Designing an antibody against a HepT family toxin

The target is a HepT family RNase toxin from a type VII toxin-antitoxin system of Exiguobacterium. The site is largely helical, with hydrophobic side chains bordered by polar and charged ones, and takes in a neighbouring loop.

Target sequence: MDNAVLHKIKTIENALRRIQDVYADAPNLLKDYTKLDSIIMNIQRACEASIDLSMYLVRTHKLGIPKSRRDGFRLLEEAHLIDVSLAISLINMIEFCRIAIHDDQAIDLNNLRKIINHQLEDFLTFILIVVQSDI

Starting antibody Fv: VH: EVQLVESGGGLVQPGGSLRLSCAASGFDFRSSAMSWVRQAPGKGLEWVSVIGPLGRTGYADSVKGRFTISRHNSKNTLYLQMNSLRAEDTAVYYCARDEAGLKVWGQGTTVTVSS VL: DIVMTQSPSFLSASVGDRVTITCRASQGVYSLVAWYQQKPGKAPKLLIYAYWWLQSGVPSRFSGSGSGTEFTLTISSLQPEDFATYYCQQLDSSLLYTFGQGTKLEIK

This is the structural model for those sequences.
């Protein structure tokens, strides 16, 4: 396995572990901006590493020419390497981070709790697909 | 609901052949990696083979050259062709869907290799 | 091939005990380690993947940790329904998926 790919996978795992640790200690996220910012930045780290891994898969499997850096998930879904629900989940988390980083006043805490409790495992599903793509 | 149902197990003599099938439903089969895992009577789990969404395959050393994994995406079916069977291949054979771990398992089908 | 070695192979404990099962890889592995529970006559059930991530529907008394070559499954307060055999598995496809030999957990 390529060392750059391993580095991106480790980035995702470390980000997810950090999110879970911080969330367990922060029952009221609204009152602790340091913990809130830590969680959002670690979701962003996981998103950026996932984008990089998607482009790696697009390149190595020759899945076409992406229209943008974030178009890789569409190409993966069209090639049946990921299903549509995984692609939507990853894209939605990427969009959540874009909004949260550019407009802190617009942070949707209900959506954030949904991401933390129900969508973070989609990063792990994606990592597994990347690891299995060497097959 | 997500289901995996194995079939094709039975009694076969050493040196014989057998083909296992695994019918999948309730998920996007063509986008999933799929594995065969076996368990000999009273023994632990042994991974046998994997096939990815793009059709690349992996095999345990103990079955390499004798077993062939394949998939038919339009039929949502996974196969294991087992040739040159040996007594040590006697086991319950499970198919499993790989989604961040082997999350969905079938009920298993029993293969007995005995003279 | 990677060998995944579990210890202990057999464990007897009382309801309420804290139980730890260890899985050691024969060489450094990437962190995609999973843990399974299997009851007699049943297919295995995924408990934990990515060495620490709890599968949906699994009680919170189960947890995982580890790094490098050594990974652990912990049951913080053993319940009667936890009597089973436990397996670790390495999931890195470049190393070909391998299971540990299993740990049989009996409740006193």
């Amino acid at each position: 396995m390529d060392n750059a790919v391993l580095h991106k996978i480790k980035t995702i795992e470390n980000a997810l572990r950090r999110i879970q640790d911080v969330y367990a200690d922060a029952p009221n996220l609204l009152k602790d901006y340091t913990k809130l910012d830590s969680i959002i930045m670690n979701i962003q780290r996981a998103c950026e590493a996932s984008i990089d891994l998607s482009m790696y898969l697009v390149r190595t499997h020759k899945l076409g020419i992406p229209k943008s850096r974030r178009d890789g998930f569409r190409l993966l879904e069209e090639a049946h390497l990921i299903d549509v629900s995984l692609a939507i989940s990853l894209i939605n988390m990427i969009e959540f981070c874009r909004i949260a980083i550019h407009d802190d006043q617009a942070i949707d805490l209900n959506n954030l709790r949904k991401i933390i409790n129900h969508q973070l495992e989609d990063f792990l599903t994606f990592i597994l697909i990347v690891v299995q793509s060497d097959i | 609901e997500v289901q995996l149902v194995e079939s094709g197990g039975g009694l076969v003599q050493p040196g014989g052949s057998l083909r296992l099938s695994c019918a999948a439903s309730g998920f996007d089969f063509r986008s999933s990696a799929m594995s065969w895992v076996r368990q000999a009577p009273g023994k632990g789990l042994e991974w046998v083979s994997v096939i990815g969404p793009l059709g690349r395959t992996g095999y345990a050393d103990s079955v390499k050259g004798r077993f062939t994994i394949s998939r038919h995406n339009s039929k949502n079916t996974l196969y294991l062709q087992m040739n040159s069977l040996r007594a040590e291949d006697t086991a319950v054979y499970y198919c499993a869907r790989d989604e961040a771990g082997l999350k969905v398992w079938g009920q298993g089908t029993t293969v007995t290799v005995s003279s | 091939d990677i060998v995944m070695t579990q210890s202990p192979s057999f464990l007897s404990a009382s309801v309420g005990d804290r139980v730890t099962i260890t899985c050691r890889a024969s060489q450094g592995v990437y962190s995609l380690v999973a843990w399974y529970q299997q009851k007699p006559g049943k297919a295995p059930k995924l408990l934990i993947y990515a060495y620490w991530w709890l599968q949906s529907g699994v009680p919170s008394r189960f947890s995982g940790s580890g790094s490098g070559t050594e990974f652990t499954l912990t049951i913080s307060s053993l319940q009667p329904e936890d009597f089973a055999t436990y397996y670790c598995q390495q999931l890195d496809s470049s190393l070909l998926y391998t299971f540990g030999q299993g740990t049989k957990l009996e409740i006193k």

Antibody residues carry HC for the heavy chain or LC for the light, numbered sequentially along each chain; residues without a prefix are the target's. However reasonable they seem, all structures and outcomes here are computed, not measured. Each trial alters the incumbent, the best design so far.

1. HC K103, in CDR-H3, only grazes the target's E121 and T125, so what does HC K103->G do? The modelled interface deteriorates, and lysine stays. The variant has no reliable pose to interpret, though losing a positive charge near E121 or loosening the loop could be responsible.

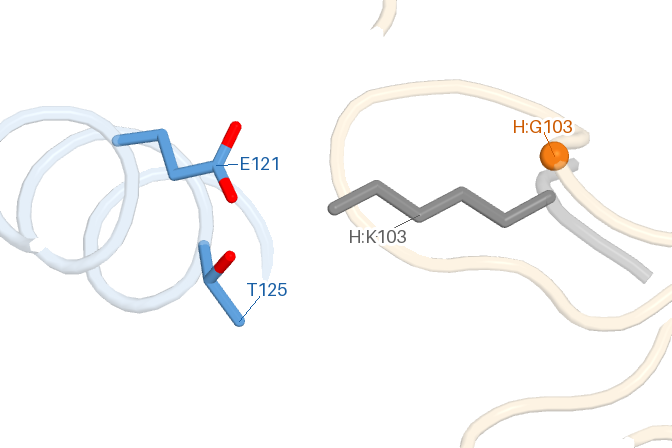
HC K103->G is shown with the old side chain gray, the new residue orange, and target E121 and T125 blue. The close-ups each come from a single predicted structure, whose polar contacts are dashed; a bond that most other predictions lack is treated as absent in the text.

2. HC R30, in CDR-H1, rests against the target's H80. How does HC R30->K, which keeps the charge, fare? It is rejected, because the modelled interface deteriorates. The variant cannot be placed with confidence, leaving the cause unclear, but preserving the charge evidently does not suffice.

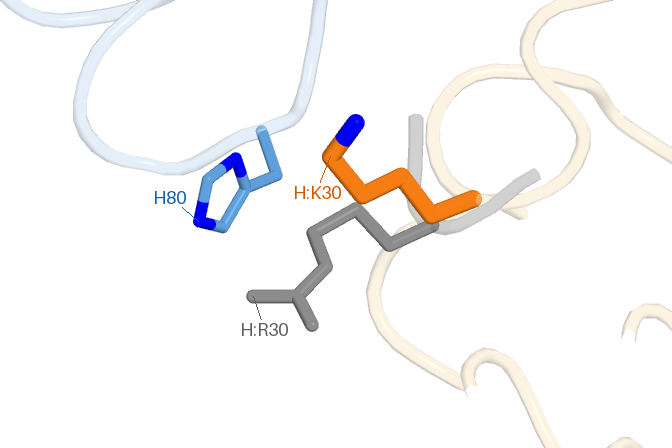
HC R30->K is shown beside target H80.

3. What happens with LC W52->D, at a CDR-L2 tryptophan lying against E13, L16 and R17? The modelled interface deteriorates and the incumbent stands. No trustworthy pose emerges; plausibly, aspartate cannot cover the surface that the broad ring does, and its charge may repel E13.

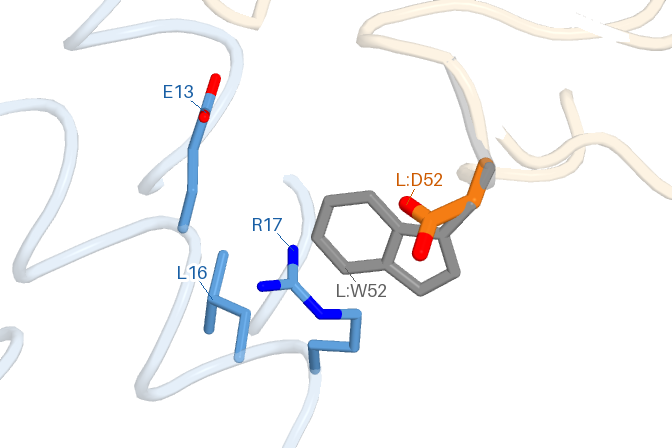
LC W52->D is laid onto the earlier design's pose, with target E13, L16 and R17.

4. The framework residue LC Y49 hydrogen-bonds to E121 and touches L124. What follows from LC Y49->I? The modelled interface improves greatly, making this the incumbent. Isoleucine contacts both target residues, while E121 gains a salt bridge with HC K103 and hydrogen bonds from LC W53 and LC Q55. Removing the ring may give these partners room, apparently outweighing contacts lost by HC S31 and LC L32.

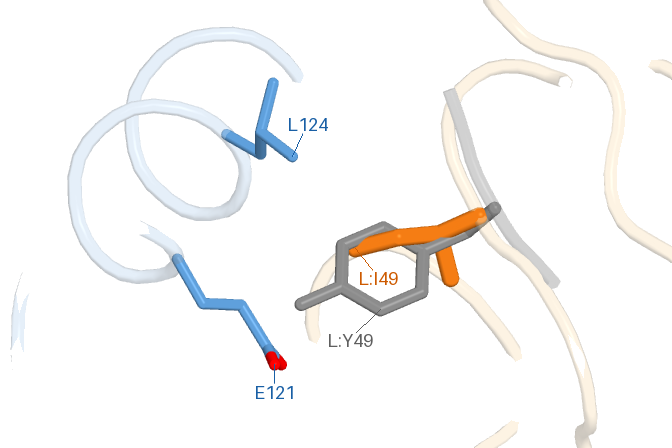
LC Y49->I is shown with target E121 and L124.

5. With LC I49 now against E121 and L124, how does LC I49->T compare? The modelled interface deteriorates, so isoleucine remains. Threonine only brushes L124, and HC A100 shifts from L128 to L124. A smaller, more polar side chain probably fills this space less well.

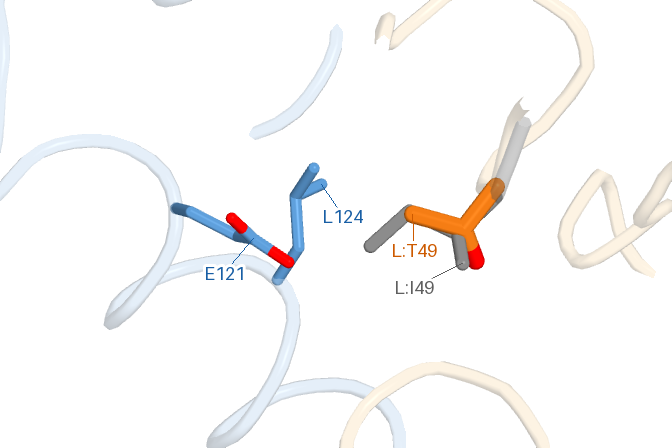
LC I49->T is shown with target E121 and L124.

6. LC Q55, in CDR-L2, hydrogen-bonds to E121. What does LC Q55->I bring? The modelled interface deteriorates, and glutamine is kept. Isoleucine scarcely reaches E121, and the bond from LC S31 to E13 also disappears. The likely problem is that a hydrocarbon side chain offers the carboxylate no hydrogen bond.

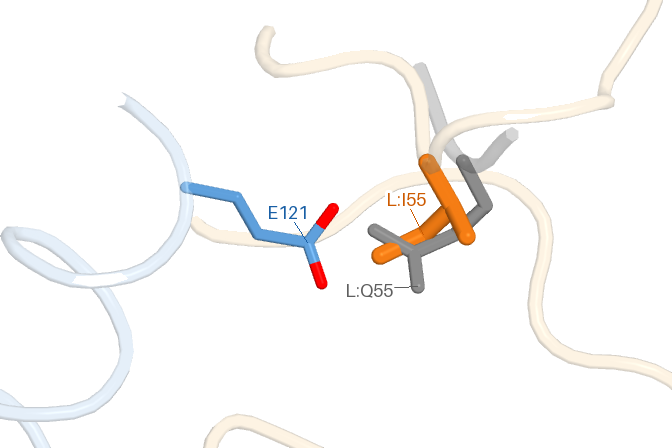
LC Q55->I is shown beside target E121.

7. HC R56, in CDR-H2, bonds to the backbone of D134 and lies along D134 and I135. How does HC R56->D turn out? The incumbent stays, as the modelled interface deteriorates. Aspartate makes no lasting target contact, presumably being too short and poorly matched to the target's acidic end.

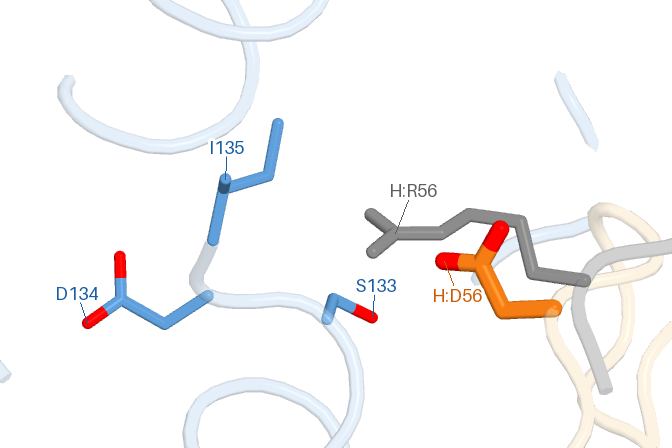
HC R56->D is shown with target S133, D134 and I135.

8. What comes of LC L32->F, at a CDR-L1 leucine touching L128 and V131? The modelled interface improves by a large margin, and the substitution is carried forward. Phenylalanine sits against I127 and L128, suggesting that its broad ring fits this hydrophobic helix face better.

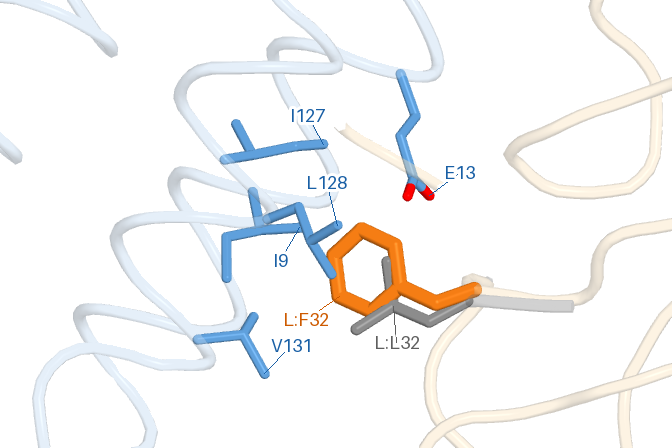
LC L32->F is shown among target I9, E13, I127, L128 and V131.

9. HC G101, in CDR-H3, has only marginal contact with L128. What does HC G101->N do? The modelled interface is essentially unchanged, and glycine stays. Asparagine likewise just skims L128. The HC A100 backbone gains a bond to Q132 and LC F32 trades I127 for I9, with no evident net benefit.

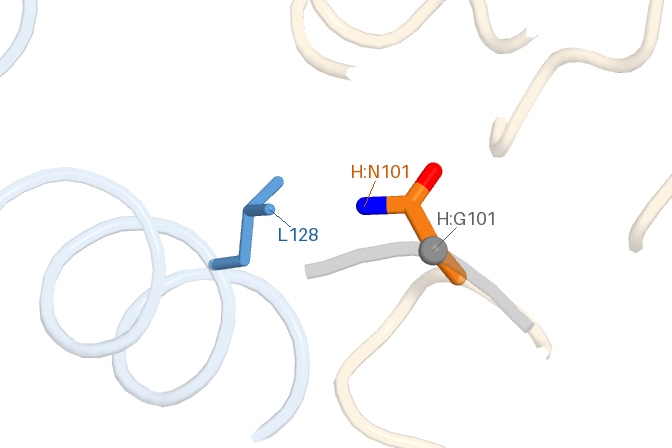
HC G101->N is shown beside target L128.

10. LC L91, in CDR-L3, leans on L128. How does LC L91->F fare? The modelled interface holds steady, so the incumbent remains. Phenylalanine also meets L128, and LC Y30 picks up K10. Leucine seems to supply the useful packing already.

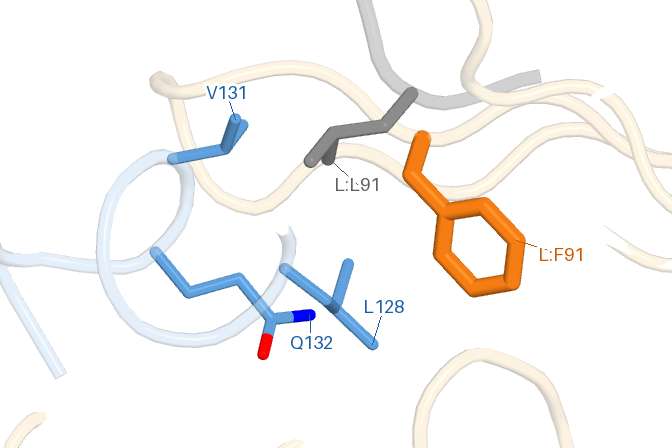
LC L91->F is shown with target L128, V131 and Q132.

11. What is the effect of HC G52->L, at a CDR-H2 glycine that just brushes I135? The modelled interface improves, giving a new incumbent. Leucine presses against Q132, and HC R56 bonds to that residue's backbone while giving up its packing with D134. LC Y30 gains I127 and LC W52 gains L124. The added side chain may fill a gap and settle the wider interface.

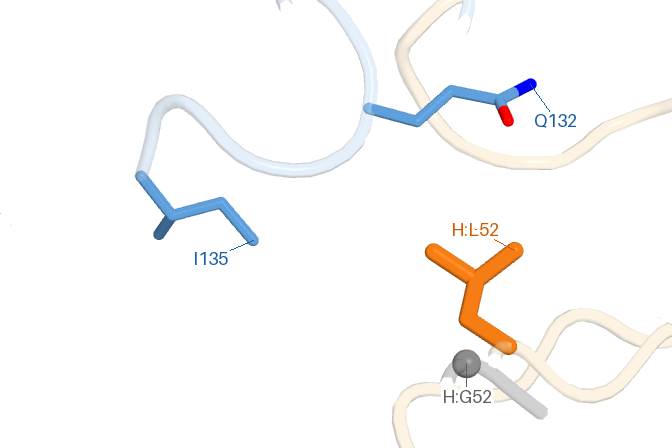
HC G52->L is shown with target Q132 and I135.

12. HC D28, in CDR-H1, touches D83 and sits near the similarly charged E77. What follows from HC D28->Y? The modelled interface stays about level, and the substitution is dropped. Tyrosine contacts D83 and V84 and removes the charge, so that repulsion probably costs little.

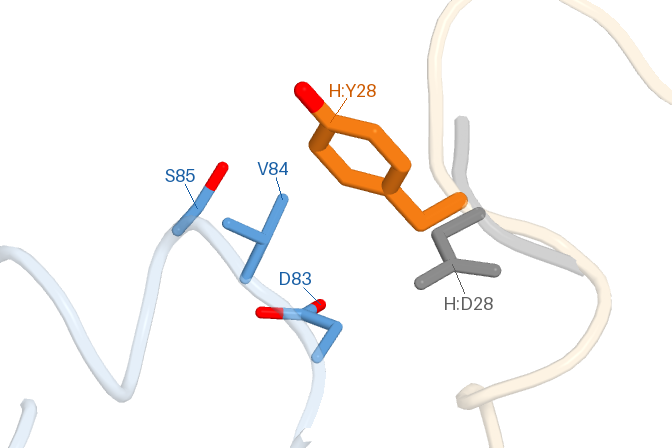
HC D28->Y is shown with target D83, V84 and S85.

13. LC Q55 still hydrogen-bonds to E121, so what about LC Q55->H? Little changes in the quality of the modelled interface, and glutamine remains. Histidine keeps the bond and the LC S56 backbone adds another, while LC W52 and LC W53 lose contact with Q20. Set beside isoleucine, this suggests that hydrogen bonding is what matters here.

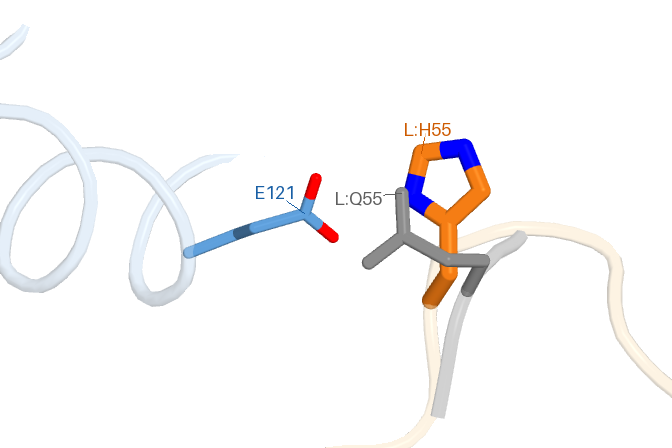
LC Q55->H is shown beside target E121.

14. HC E99, in CDR-H3, holds its negative charge near D83. How does HC E99->P compare? The modelled interface neither improves nor deteriorates appreciably, leaving the incumbent in place. Proline lightly touches T125 and L128. HC R56 and HC D98 gain hydrogen bonds while HC S31 loses its bond to H80, so the changes may cancel.

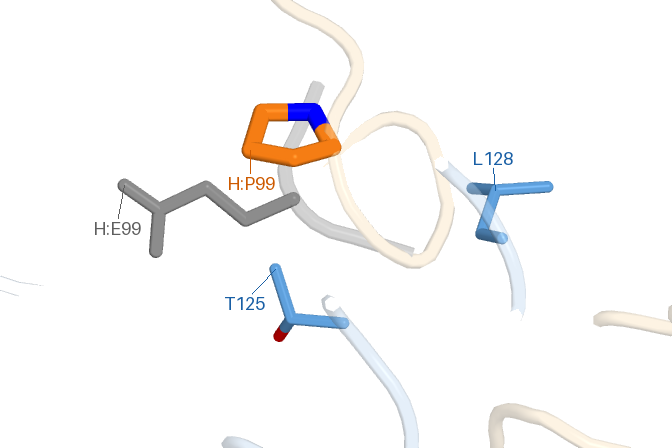
HC E99->P is shown with target T125 and L128.

15. HC R30 now both touches and hydrogen-bonds to H80. What does HC R30->T do? The modelled interface is much the same, and arginine is retained. Threonine contacts H80 without the bond, implying that neither bond nor charge is essential. Lysine's earlier result remains unexplained.

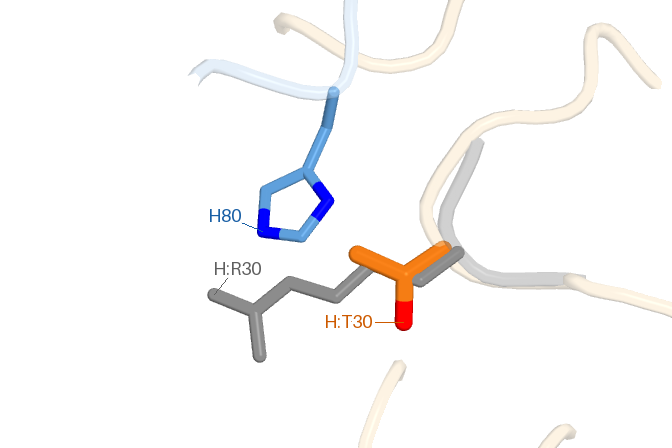
HC R30->T is shown beside target H80.

16. LC F32 lies against L124, I127 and L128. What happens with LC F32->R? The modelled interface deteriorates, and phenylalanine stays. Arginine makes only glancing contact with these residues. Its charged tip probably suits the hydrophobic patch poorly, and new hydrogen bonds elsewhere do not appear to compensate.

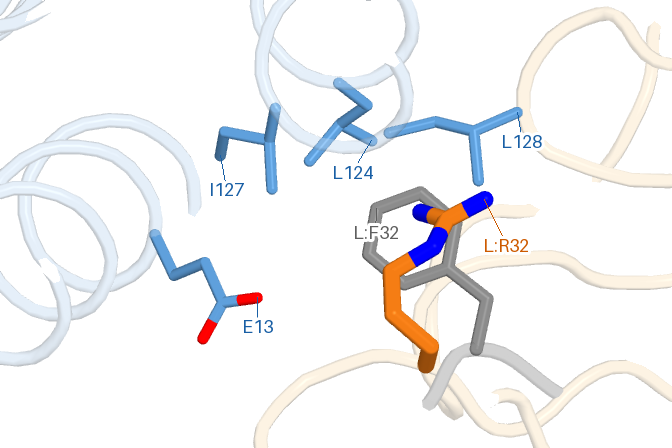
LC F32->R is shown with target E13, L124, I127 and L128.

The best design is LC Y49->I/LC L32->F/HC G52->L, whose modelled interface is confidently predicted and improves greatly on the start.

Final sequence: VH: EVQLVESGGGLVQPGGSLRLSCAASGFDFRSSAMSWVRQAPGKGLEWVSVILPLGRTGYADSVKGRFTISRHNSKNTLYLQMNSLRAEDTAVYYCARDEAGLKVWGQGTTVTVSS VL: DIVMTQSPSFLSASVGDRVTITCRASQGVYSFVAWYQQKPGKAPKLLIIAYWWLQSGVPSRFSGSGSGTEFTLTISSLQPEDFATYYCQQLDSSLLYTFGQGTKLEIK

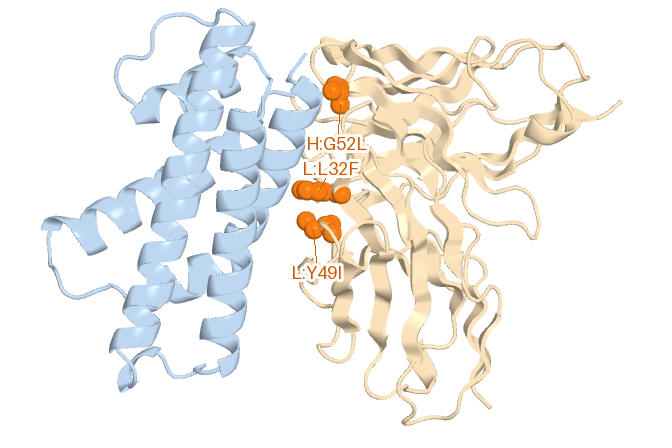
The final complex has the target pale blue, the antibody pale orange, and side chains differing from the start as orange spheres.

What does this target want from a binder? The predictions favor hydrophobic cover for L124, I127 and L128, with an aromatic ring at LC 32 and isoleucine, rather than tyrosine or threonine, at LC 49. They favor polar partners around E121, namely lysine at HC 103 and a hydrogen-bond donor at LC 55. Tryptophan at LC 52 covers E13 and R17, while leucine at HC 52 and arginine at HC 56 engage Q132. LC Y30 and LC W53 also make broad contacts, though neither is tested by substitution.

The predictions disfavor arginine at LC 32, aspartate at LC 52 or HC 56, isoleucine at LC 55, glycine at HC 103 and lysine at HC 30. Adding bulk at HC 101 or LC 91, or removing the acid at HC 28 or HC 99, brings no clear predicted gain with the residues tried.